# Fitting a minibinder to the helices and loop of a DUF1617 protein

The surface covered by this binder lay across the helices of a DUF1617 family protein from Paenibacillus and ran onto an adjoining loop. It mixed small hydrophobic patches with charged and polar side chains, and the loop presented a tyrosine ring.

Target sequence: MKIYNHQLEKLIVFLHSLELERKDSRMRTRFKNLLIDKLQTVMDETVEINKQYIAHDENNQPIKENGDYLIKDNVKRVADINELMNEAYEVPQDINNREMLLSIKDSVLNHSPATFKGDEADTYDMVCELVEQIEYE

Starting binder, 70 residues: MLKFFLGYKRDFGNIFADLAYIKIKHVLKFYLEVGGDAEELERALEEMDEAFRNKDYKRVFEIRDAVFKQ

This is the structural model for those sequences.
Amino acid sequence: MKIYNHQLEKLIVFLHSLELERKDSRMRTRFKNLLIDKLQTVMDETVEINKQYIAHDENNQPIKENGDYLIKDNVKRVADINELMNEAYEVPQDINNREMLLSIKDSVLNHSPATFKGDEADTYDMVCELVEQIEYE
Amino acid sequence: MLKFFLGYKRDFGNIFADLAYIKIKHVLKFYLEVGGDAEELERALEEMDEAFRNKDYKRVFEIRDAVFKQ
Repeated sequence: MKIYNHQLEKLIVFLHSLELERKDSRMRTRFKNLLIDKLQTVMDETVEINKQYIAHDENNQPIKENGDYLIKDNVKRVADINELMNEAYEVPQDINNREMLLSIKDSVLNHSPATFKGDEADTYDMVCELVEQIEYE
Repeated sequence: MLKFFLGYKRDFGNIFADLAYIKIKHVLKFYLEVGGDAEELERALEEMDEAFRNKDYKRVFEIRDAVFKQ
């Protein structure tokens, strides 16, 4: 199951919103926590990218303007952040994840609200495309 | 690990407040790693911790907005 890094937050929020019974609720919480851990790792990587684009003076000291660090080459910085956000997180469809991922697929497809509008509908379409990747025999 | 332990025991009733806290922690991490002044961000996280203990999510969002106004 491939999840692009830019999809993590909306997926986390969507999963949190589901009203689920007992075991399905625990599987949703397990998956949500796994996604939150990955989101924090992705955010750590954005910290490292942003550090690379801090402008430095002749003494290799960070330059400040208006109380914040000066960014050299912001176009390139944004491109590097976008490259990271377009990388995929692979959740393996293995025996260890089988119960959790099958529960997630069923919960999204069969236990979501009956209707969506606006941004909620777009989020639901995205989440459906993600869980349709879950194919156990 | 104590700081993550406190986060684990938080009220999970507001996912947007939890995400705001995580985002500010990473901004703080950036400023600490570049050797910058992180005092205001450290105070903001302390105020957020108090707001979470009181279930005052409106206060959490006010702190978030104040931090990102800069």

The binder's second helix made most of the contacts, running from target Val13 and His16, past Gln40 and Met43, to Lys51 and Tyr69. All structures and changes in binding described here were computed, not measured in the lab. Each variant was made from the working design, meaning the best one found up to that point.

## 1. Glutamine at position 22

The first variant put glutamine in place of binder Ile22, which rested against target Gln40 and Met43. Predicted binding was weaker, and the starting design stayed. No reliable pose emerged, but a polar amide was plausibly a poor substitute for hydrocarbon beside methionine.

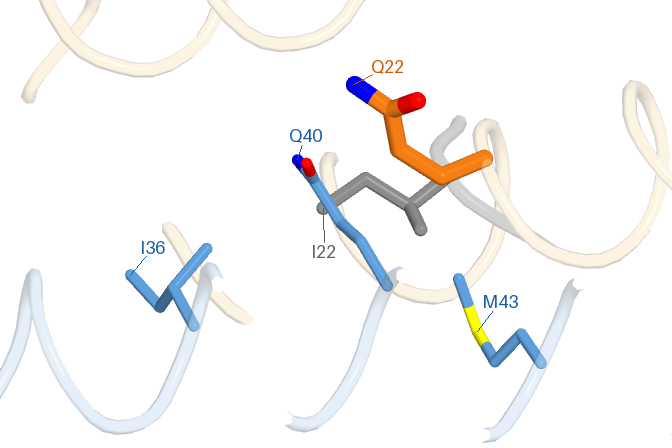
Glutamine (orange) in place of binder Ile22 (gray), with target Ile36, Gln40 and Met43 in blue. In every panel, a dashed line is a polar contact in that particular model; some don't hold up in repeat predictions, and the text doesn't count them.

## 2. Tyrosine at position 34

At the end of the binder's second helix, tyrosine went in place of Val34, which touched target Tyr69. This weakened predicted binding and was dropped. The complex was too uncertain to read contacts from, though the large ring may have been hard to accommodate.

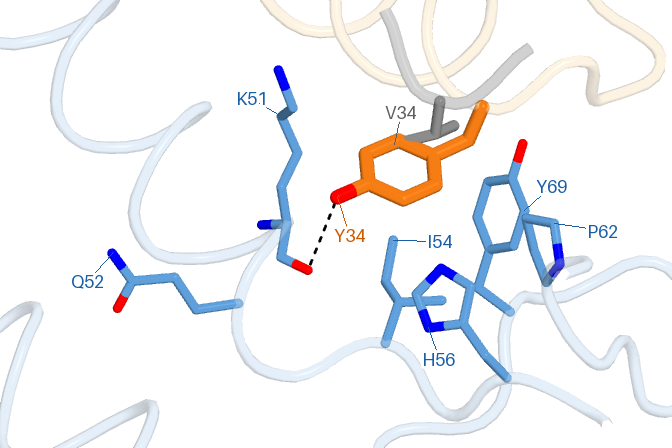
Tyrosine in place of binder Val34, near target Lys51, Ile54, His56 and Tyr69.

## 3. Isoleucine at position 34

Next came isoleucine in place of binder Val34, the neighbor of target Tyr69. Predicted binding was stronger, and this became the working design.

Ile34 kept that contact and also reached target Lys51 and Ile54, while the backbone of binder Asp37 gained a hydrogen bond to target Tyr69. One extra carbon probably filled the space better while preserving valine's branched, hydrophobic character.

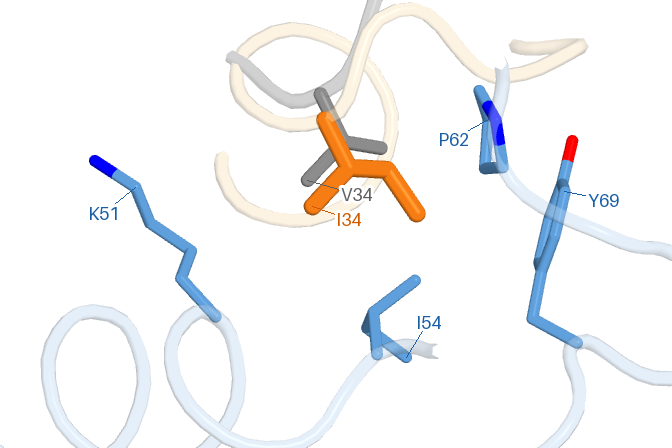
Isoleucine in place of binder Val34, with target Lys51, Ile54, Pro62 and Tyr69.

## 4. Arginine at position 29

Arginine was tried in place of binder Lys29, which formed a salt bridge with target Asp44. Predicted binding hardly moved, so lysine remained. Arginine paired with both Asp44 and Glu48 on the target and leaned on Val47. Exposed charge pairs compete with water, which may explain why the additions brought no clear benefit.

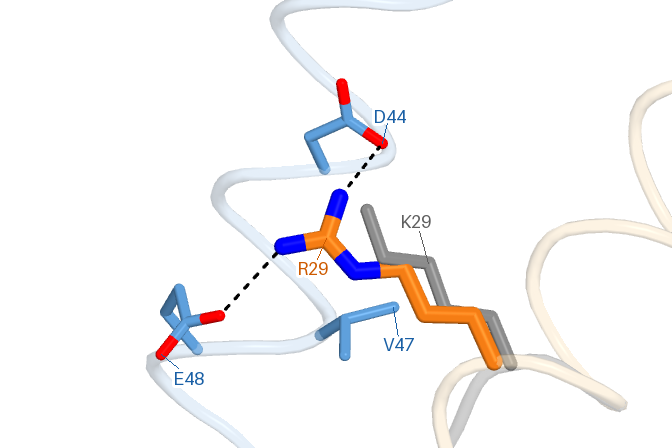
Arginine in place of binder Lys29, beside target Asp44, Val47 and Glu48.

## 5. Lysine at position 27

This variant carried lysine in place of binder Val27, a second-helix residue with no consistent target contact. The result was stronger predicted binding, and the mutation was kept.

Lys27 formed a salt bridge with Asp68 in the target's loop, and binder Tyr31 gained a hydrogen bond to the same aspartate. The long, positive side chain apparently recruited a partner beyond valine's reach.

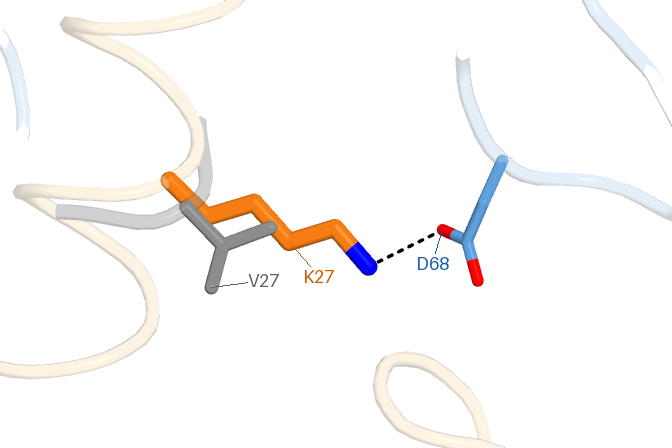
Lysine in place of binder Val27, with target Asp68.

## 6. Positions 12, 16, 30 and 39

Four binder mutations came together: arginine in place of Phe12, histidine in place of Phe16, leucine in place of Phe30 and serine in place of Glu39. Phe12 had touched target Thr29, Phe16 target Val13, and Phe30 target Val47, Asn50, Lys51 and Ile54. Glu39 had no regular partner.

Predicted binding strengthened, and all four entered the working design. His16 still met target Val13, Leu30 kept the old contacts except Ile54, and neither Arg12 nor Ser39 steadily engaged the target. These contacts did not explain the gain, and no single mutation could be credited.

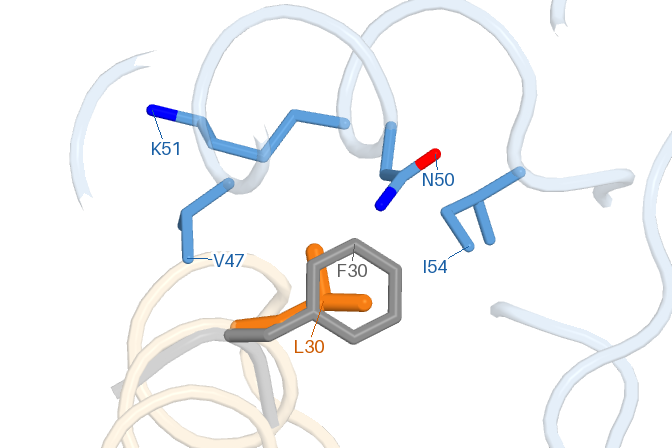
Leucine in place of binder Phe30, among target Val47, Asn50, Lys51 and Ile54.

## 7. Isoleucine at position 19

Isoleucine went in place of binder Leu19, which lay against target Glu9. With predicted binding about the same, leucine stayed. Isoleucine made the same contact, suggesting that branching mattered little here.

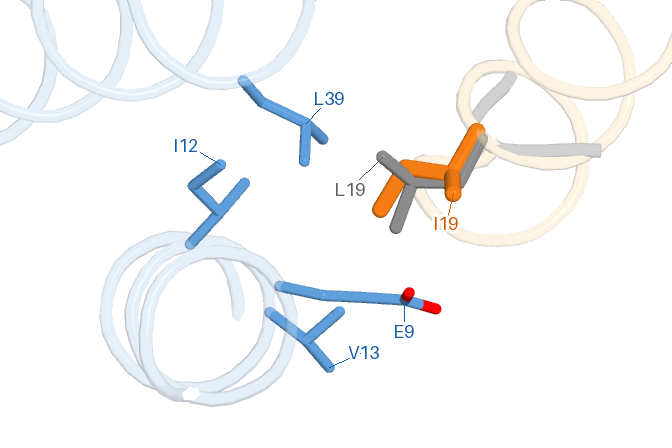
Isoleucine in place of binder Leu19, near target Glu9, Ile12, Val13 and Leu39.

## 8. Alanine at position 36

In the loop after the binder's second helix, alanine was put in place of Gly36, which only grazed target Tyr69. Predicted binding came out weaker, and glycine was retained.

Ala36 pressed against that tyrosine, binder Tyr8 reached target Ile36, and binder Ile34 reached target Pro62. However, binder Asp37 lost its backbone hydrogen bond to target Tyr69. Glycine's small size or backbone freedom may have allowed that bond to form.

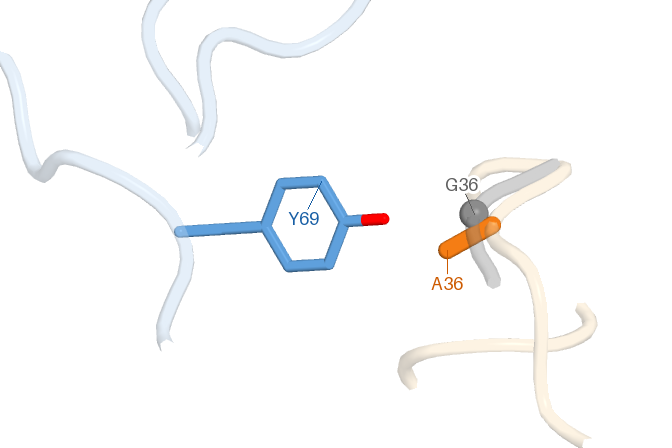
Alanine in place of binder Gly36, next to target Tyr69.

## 9. Glutamine at position 34

Here glutamine stood in place of binder Ile34, which nestled among target Lys51, Ile54 and Tyr69. Predicted binding was far weaker, and the variant was set aside.

Gln34 still touched target Ile54 and Tyr69 and hydrogen-bonded to His56, but no longer met Lys51. The backbone bond from binder Asp37 also disappeared. One new hydrogen bond probably could not repay these losses and the cost of taking an amide out of water.

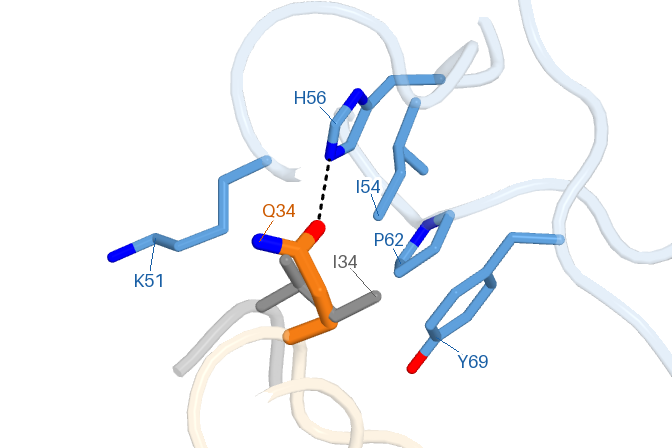
Glutamine in place of binder Ile34, with target Lys51, Ile54, His56 and Tyr69.

## 10. Positions 4, 16, 19 and 22

The binder received serine in place of Phe4, aspartate in place of His16, tyrosine in place of Leu19 and valine in place of Ile22. Phe4 had no lasting target contact, while His16 touched target Val13, Leu19 target Glu9, and Ile22 target Gln40 and Met43.

Predicted binding fell sharply, and none was kept. The binder could not be placed reliably. Altering three neighboring contact residues may have spoiled the helix's fit, but their effects could not be separated.

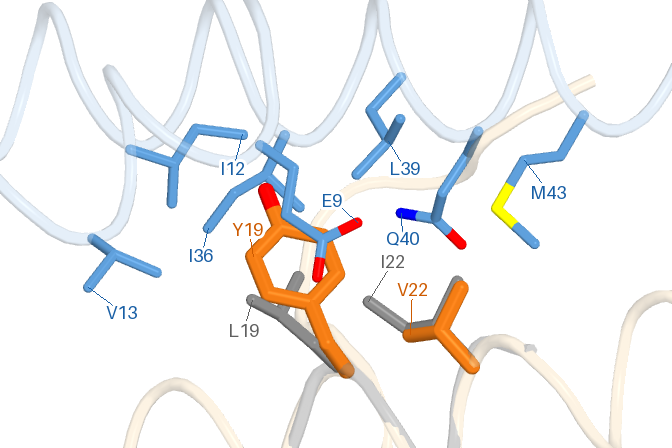
Tyrosine in place of binder Leu19 and valine in place of Ile22, overlaid on the earlier design's pose near target Glu9, Val13, Gln40 and Met43.

## 11. Positions 23, 31, 33 and 36

This binder combined arginine in place of Lys23, proline in place of Tyr31, tryptophan in place of Glu33 and phenylalanine in place of Gly36. Lys23 had paired with target Glu9 and touched Met43. Tyr31 had hydrogen-bonded to target Asp68 and the Gly67 backbone while resting on Tyr69, which Gly36 brushed. Glu33 had paired with target Lys51, close to the like-charged Glu48.

Much weaker predicted binding ruled the combination out, and no trustworthy pose emerged. Proline in a helix, a lost charge pair and added bulk were all possible causes.

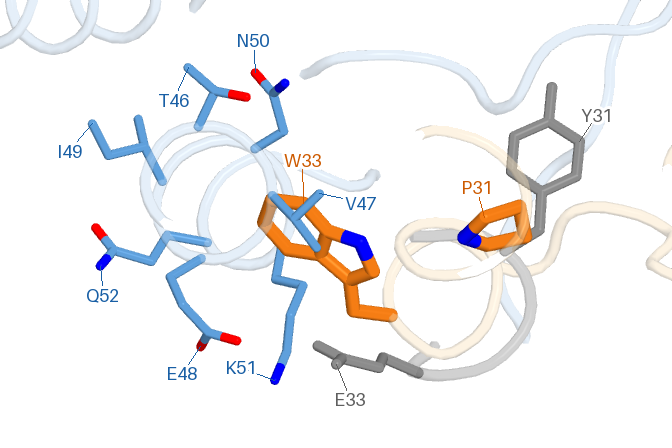
Tryptophan in place of binder Glu33 and proline in place of Tyr31, overlaid on the earlier design's pose near target Val47, Glu48, Asn50 and Lys51.

## 12. Arginine at position 40

On the binder's third helix, arginine went in place of Glu40, which made only glancing contact with target Lys64. Predicted binding was essentially unchanged, and glutamate stayed. Binder Ile34 picked up target Pro62, but Arg40 found no steady partner, so the charge reversal was probably too peripheral to matter.

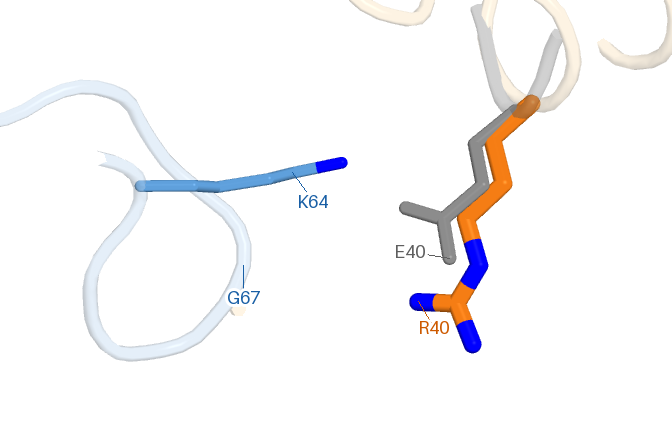
Arginine in place of binder Glu40, with target Lys64 and Gly67.

## 13. Histidine at position 70

Histidine was tried in place of Gln70, the binder's last residue, which skimmed target Asn66 and Asp68. Predicted binding held level, leaving the working design as it was. Histidine touched the same pair just as lightly, as might be expected at a chain end.

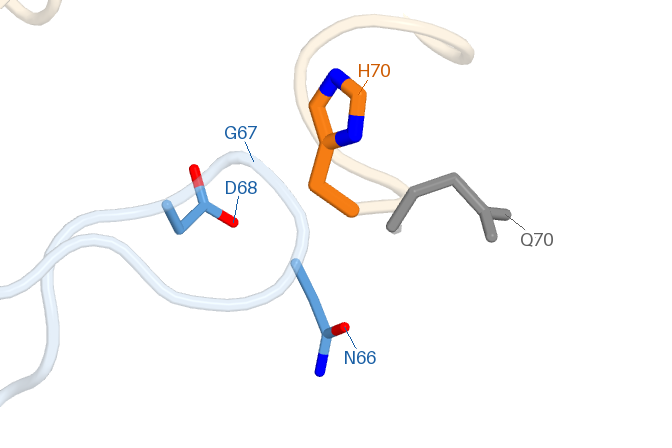
Histidine in place of binder Gln70, near target Asn66, Gly67 and Asp68.

## 14. Leucine at position 34

This variant had leucine in place of binder Ile34, whose partners were target Lys51, Ile54 and Tyr69. It was predicted to bind more weakly and was not kept.

Leu34 held on to target Ile54 and Tyr69 but traded Lys51 for Pro62, and binder Asp37 lost its backbone hydrogen bond. Since leucine and isoleucine are equal in size and similarly hydrophobic, shape was the likely difference.

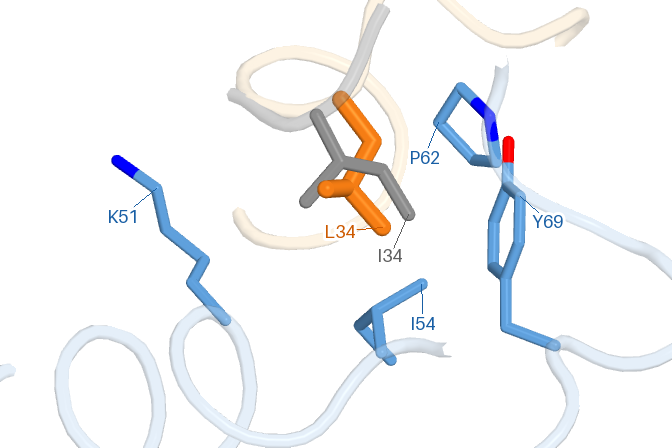
Leucine in place of binder Ile34, among target Lys51, Ile54, Pro62 and Tyr69.

## 15. Positions 10, 22, 29 and 34

The binder mutations were leucine in place of Arg10, methionine in place of Ile22, and tyrosine in place of both Lys29 and Ile34. Arg10 had scarcely reached target Asn33, and Ile22 had rested on target Gln40 and Met43. Lys29 had paired with target Asp44, while Ile34 contacted target Lys51, Ile54 and Tyr69.

Predicted binding became far weaker, and the set was discarded. No dependable pose was available. Tyrosine at position 34 was a suspect, having hurt on its own in variant 2, but the others could also have contributed.

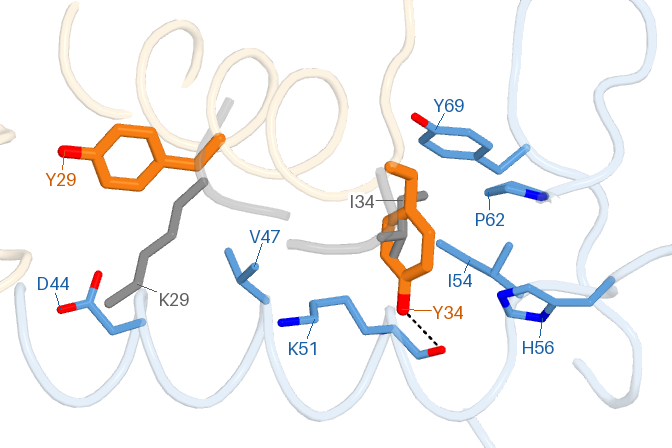
Tyrosines in place of binder Ile34 and Lys29, with target Asp44, Val47, Lys51, Ile54 and Tyr69.

## 16. Serine at position 7

In the binder's first helix, serine went in place of Gly7, which had no persistent target contact. This made no real difference to predicted binding and was not carried forward. Serine also lacked a steady partner, the likely reason it mattered so little.

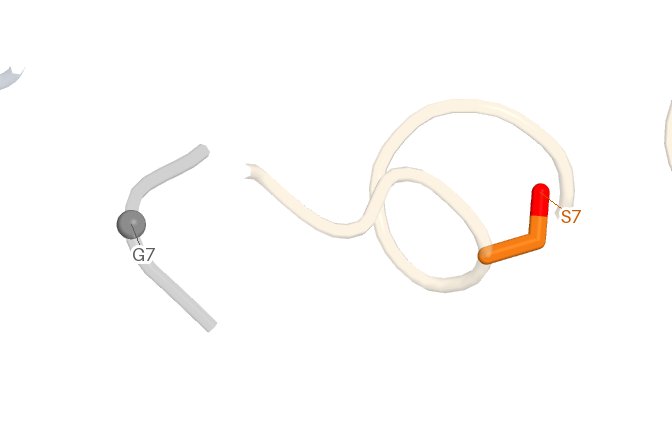
Serine in place of binder Gly7, with the old binder overlaid on the new pose and no target residue close enough to draw.

## 17. Isoleucine at position 36

Isoleucine was put in place of binder Gly36, at the fringe of target Tyr69. Predicted binding weakened, so glycine stayed.

The new side chain touched target Pro62, Lys64 and Tyr69, and binder Tyr8 met target Ile36. As with alanine, though, the backbone hydrogen bond from binder Asp37 vanished. Loop geometry seemed to count for more than extra packing.

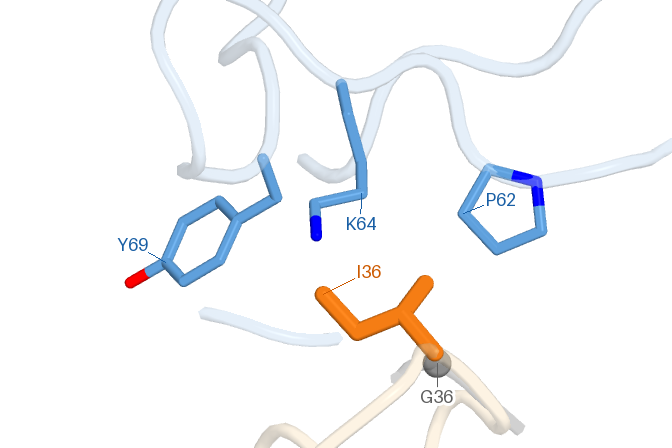
Isoleucine in place of binder Gly36, beside target Pro62, Lys64 and Tyr69.

## 18. Proline at position 31

Proline went in place of binder Tyr31, this time alone. The tyrosine had lain against target Tyr69 and hydrogen-bonded to Asp68 and the Gly67 backbone. Predicted binding dropped steeply, and the mutation was rejected.

Pro31 only brushed target Tyr69. Binder Lys27 lost its salt bridge, Leu30 its contact with target Asn50, and Asp37 its backbone bond. New contacts from binder Lys29 to target Val47 and binder Ile34 to target Pro62 did not compensate. Proline cannot donate a backbone hydrogen bond, so it probably distorted the helix as well as removing a useful ring.

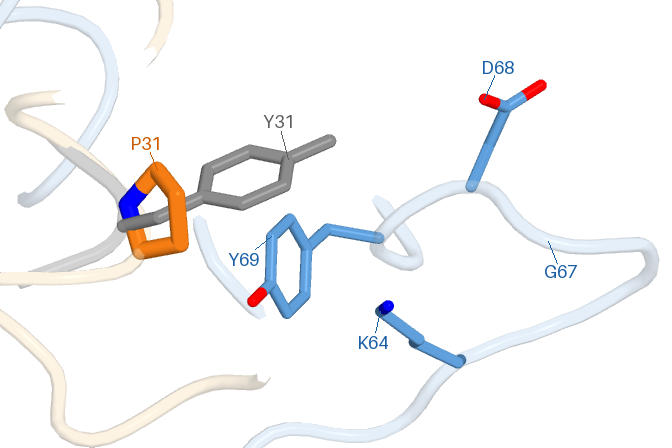
Proline in place of binder Tyr31, with target Lys64, Gly67, Asp68 and Tyr69.

## 19. Histidine at position 30

Histidine was tried in place of binder Leu30, which sat against target Val47, Asn50 and Lys51. Predicted binding was weaker, and leucine remained. His30 kept target Val47 and Asn50 but exchanged Lys51 for Ile54. Its polar ring may have suited this patch less well than leucine or the original phenylalanine, both of which reached Lys51.

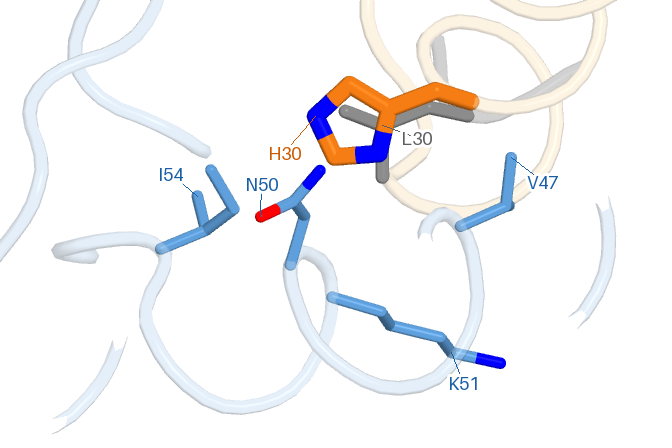
Histidine in place of binder Leu30, near target Val47, Asn50, Lys51 and Ile54.

## What this target wants from a binder

The best design was variant 6, with far stronger predicted binding than the start and a confidently modelled interface. It carried Ile34 and Lys27, plus the jointly introduced Arg12, His16, Leu30 and Ser39.

Final binder: MLKFFLGYKRDRGNIHADLAYIKIKHKLKLYLEIGGDASELERALEEMDEAFRNKDYKRVFEIRDAVFKQ

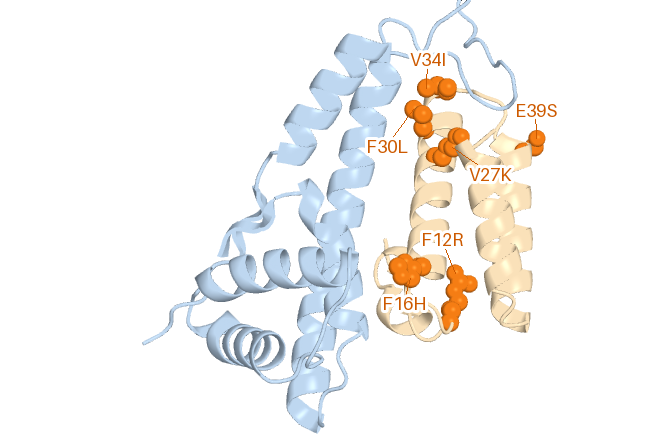
The final complex, with the target pale blue, the binder pale orange and side chains that differ from the start as orange spheres.

The predictions favored one helix laying hydrophobic side chains along the target: Ile22 on target Gln40 and Met43, Leu30 on target Val47, Asn50 and Lys51, and Ile34 among target Lys51, Ile54 and Tyr69. Position 34 was selective, preferring isoleucine to valine, leucine, glutamine and tyrosine. Toward the other end, position 19 accepted leucine or isoleucine, and binder Ile15 and His16 covered target Val13.

Polar contacts flanked this strip. The predictions favored lysine at binder position 27 and tyrosine at 31, both engaging target Asp68, and accepted lysine or arginine at 29, opposite target Asp44. Binder Lys23 and Glu33 paired with target Glu9 and Lys51, Lys25 bonded to target Gln40, and His26 to target Gln40 and Asp44, though none of these four was tested alone.

The predictions disfavored polar replacements at binder positions 22, 30 and 34, proline at 31, and alanine or isoleucine in place of Gly36. Every variant seen to lose the hydrogen bond from the binder's Asp37 backbone to target Tyr69 had weaker predicted binding, whatever contacts it gained.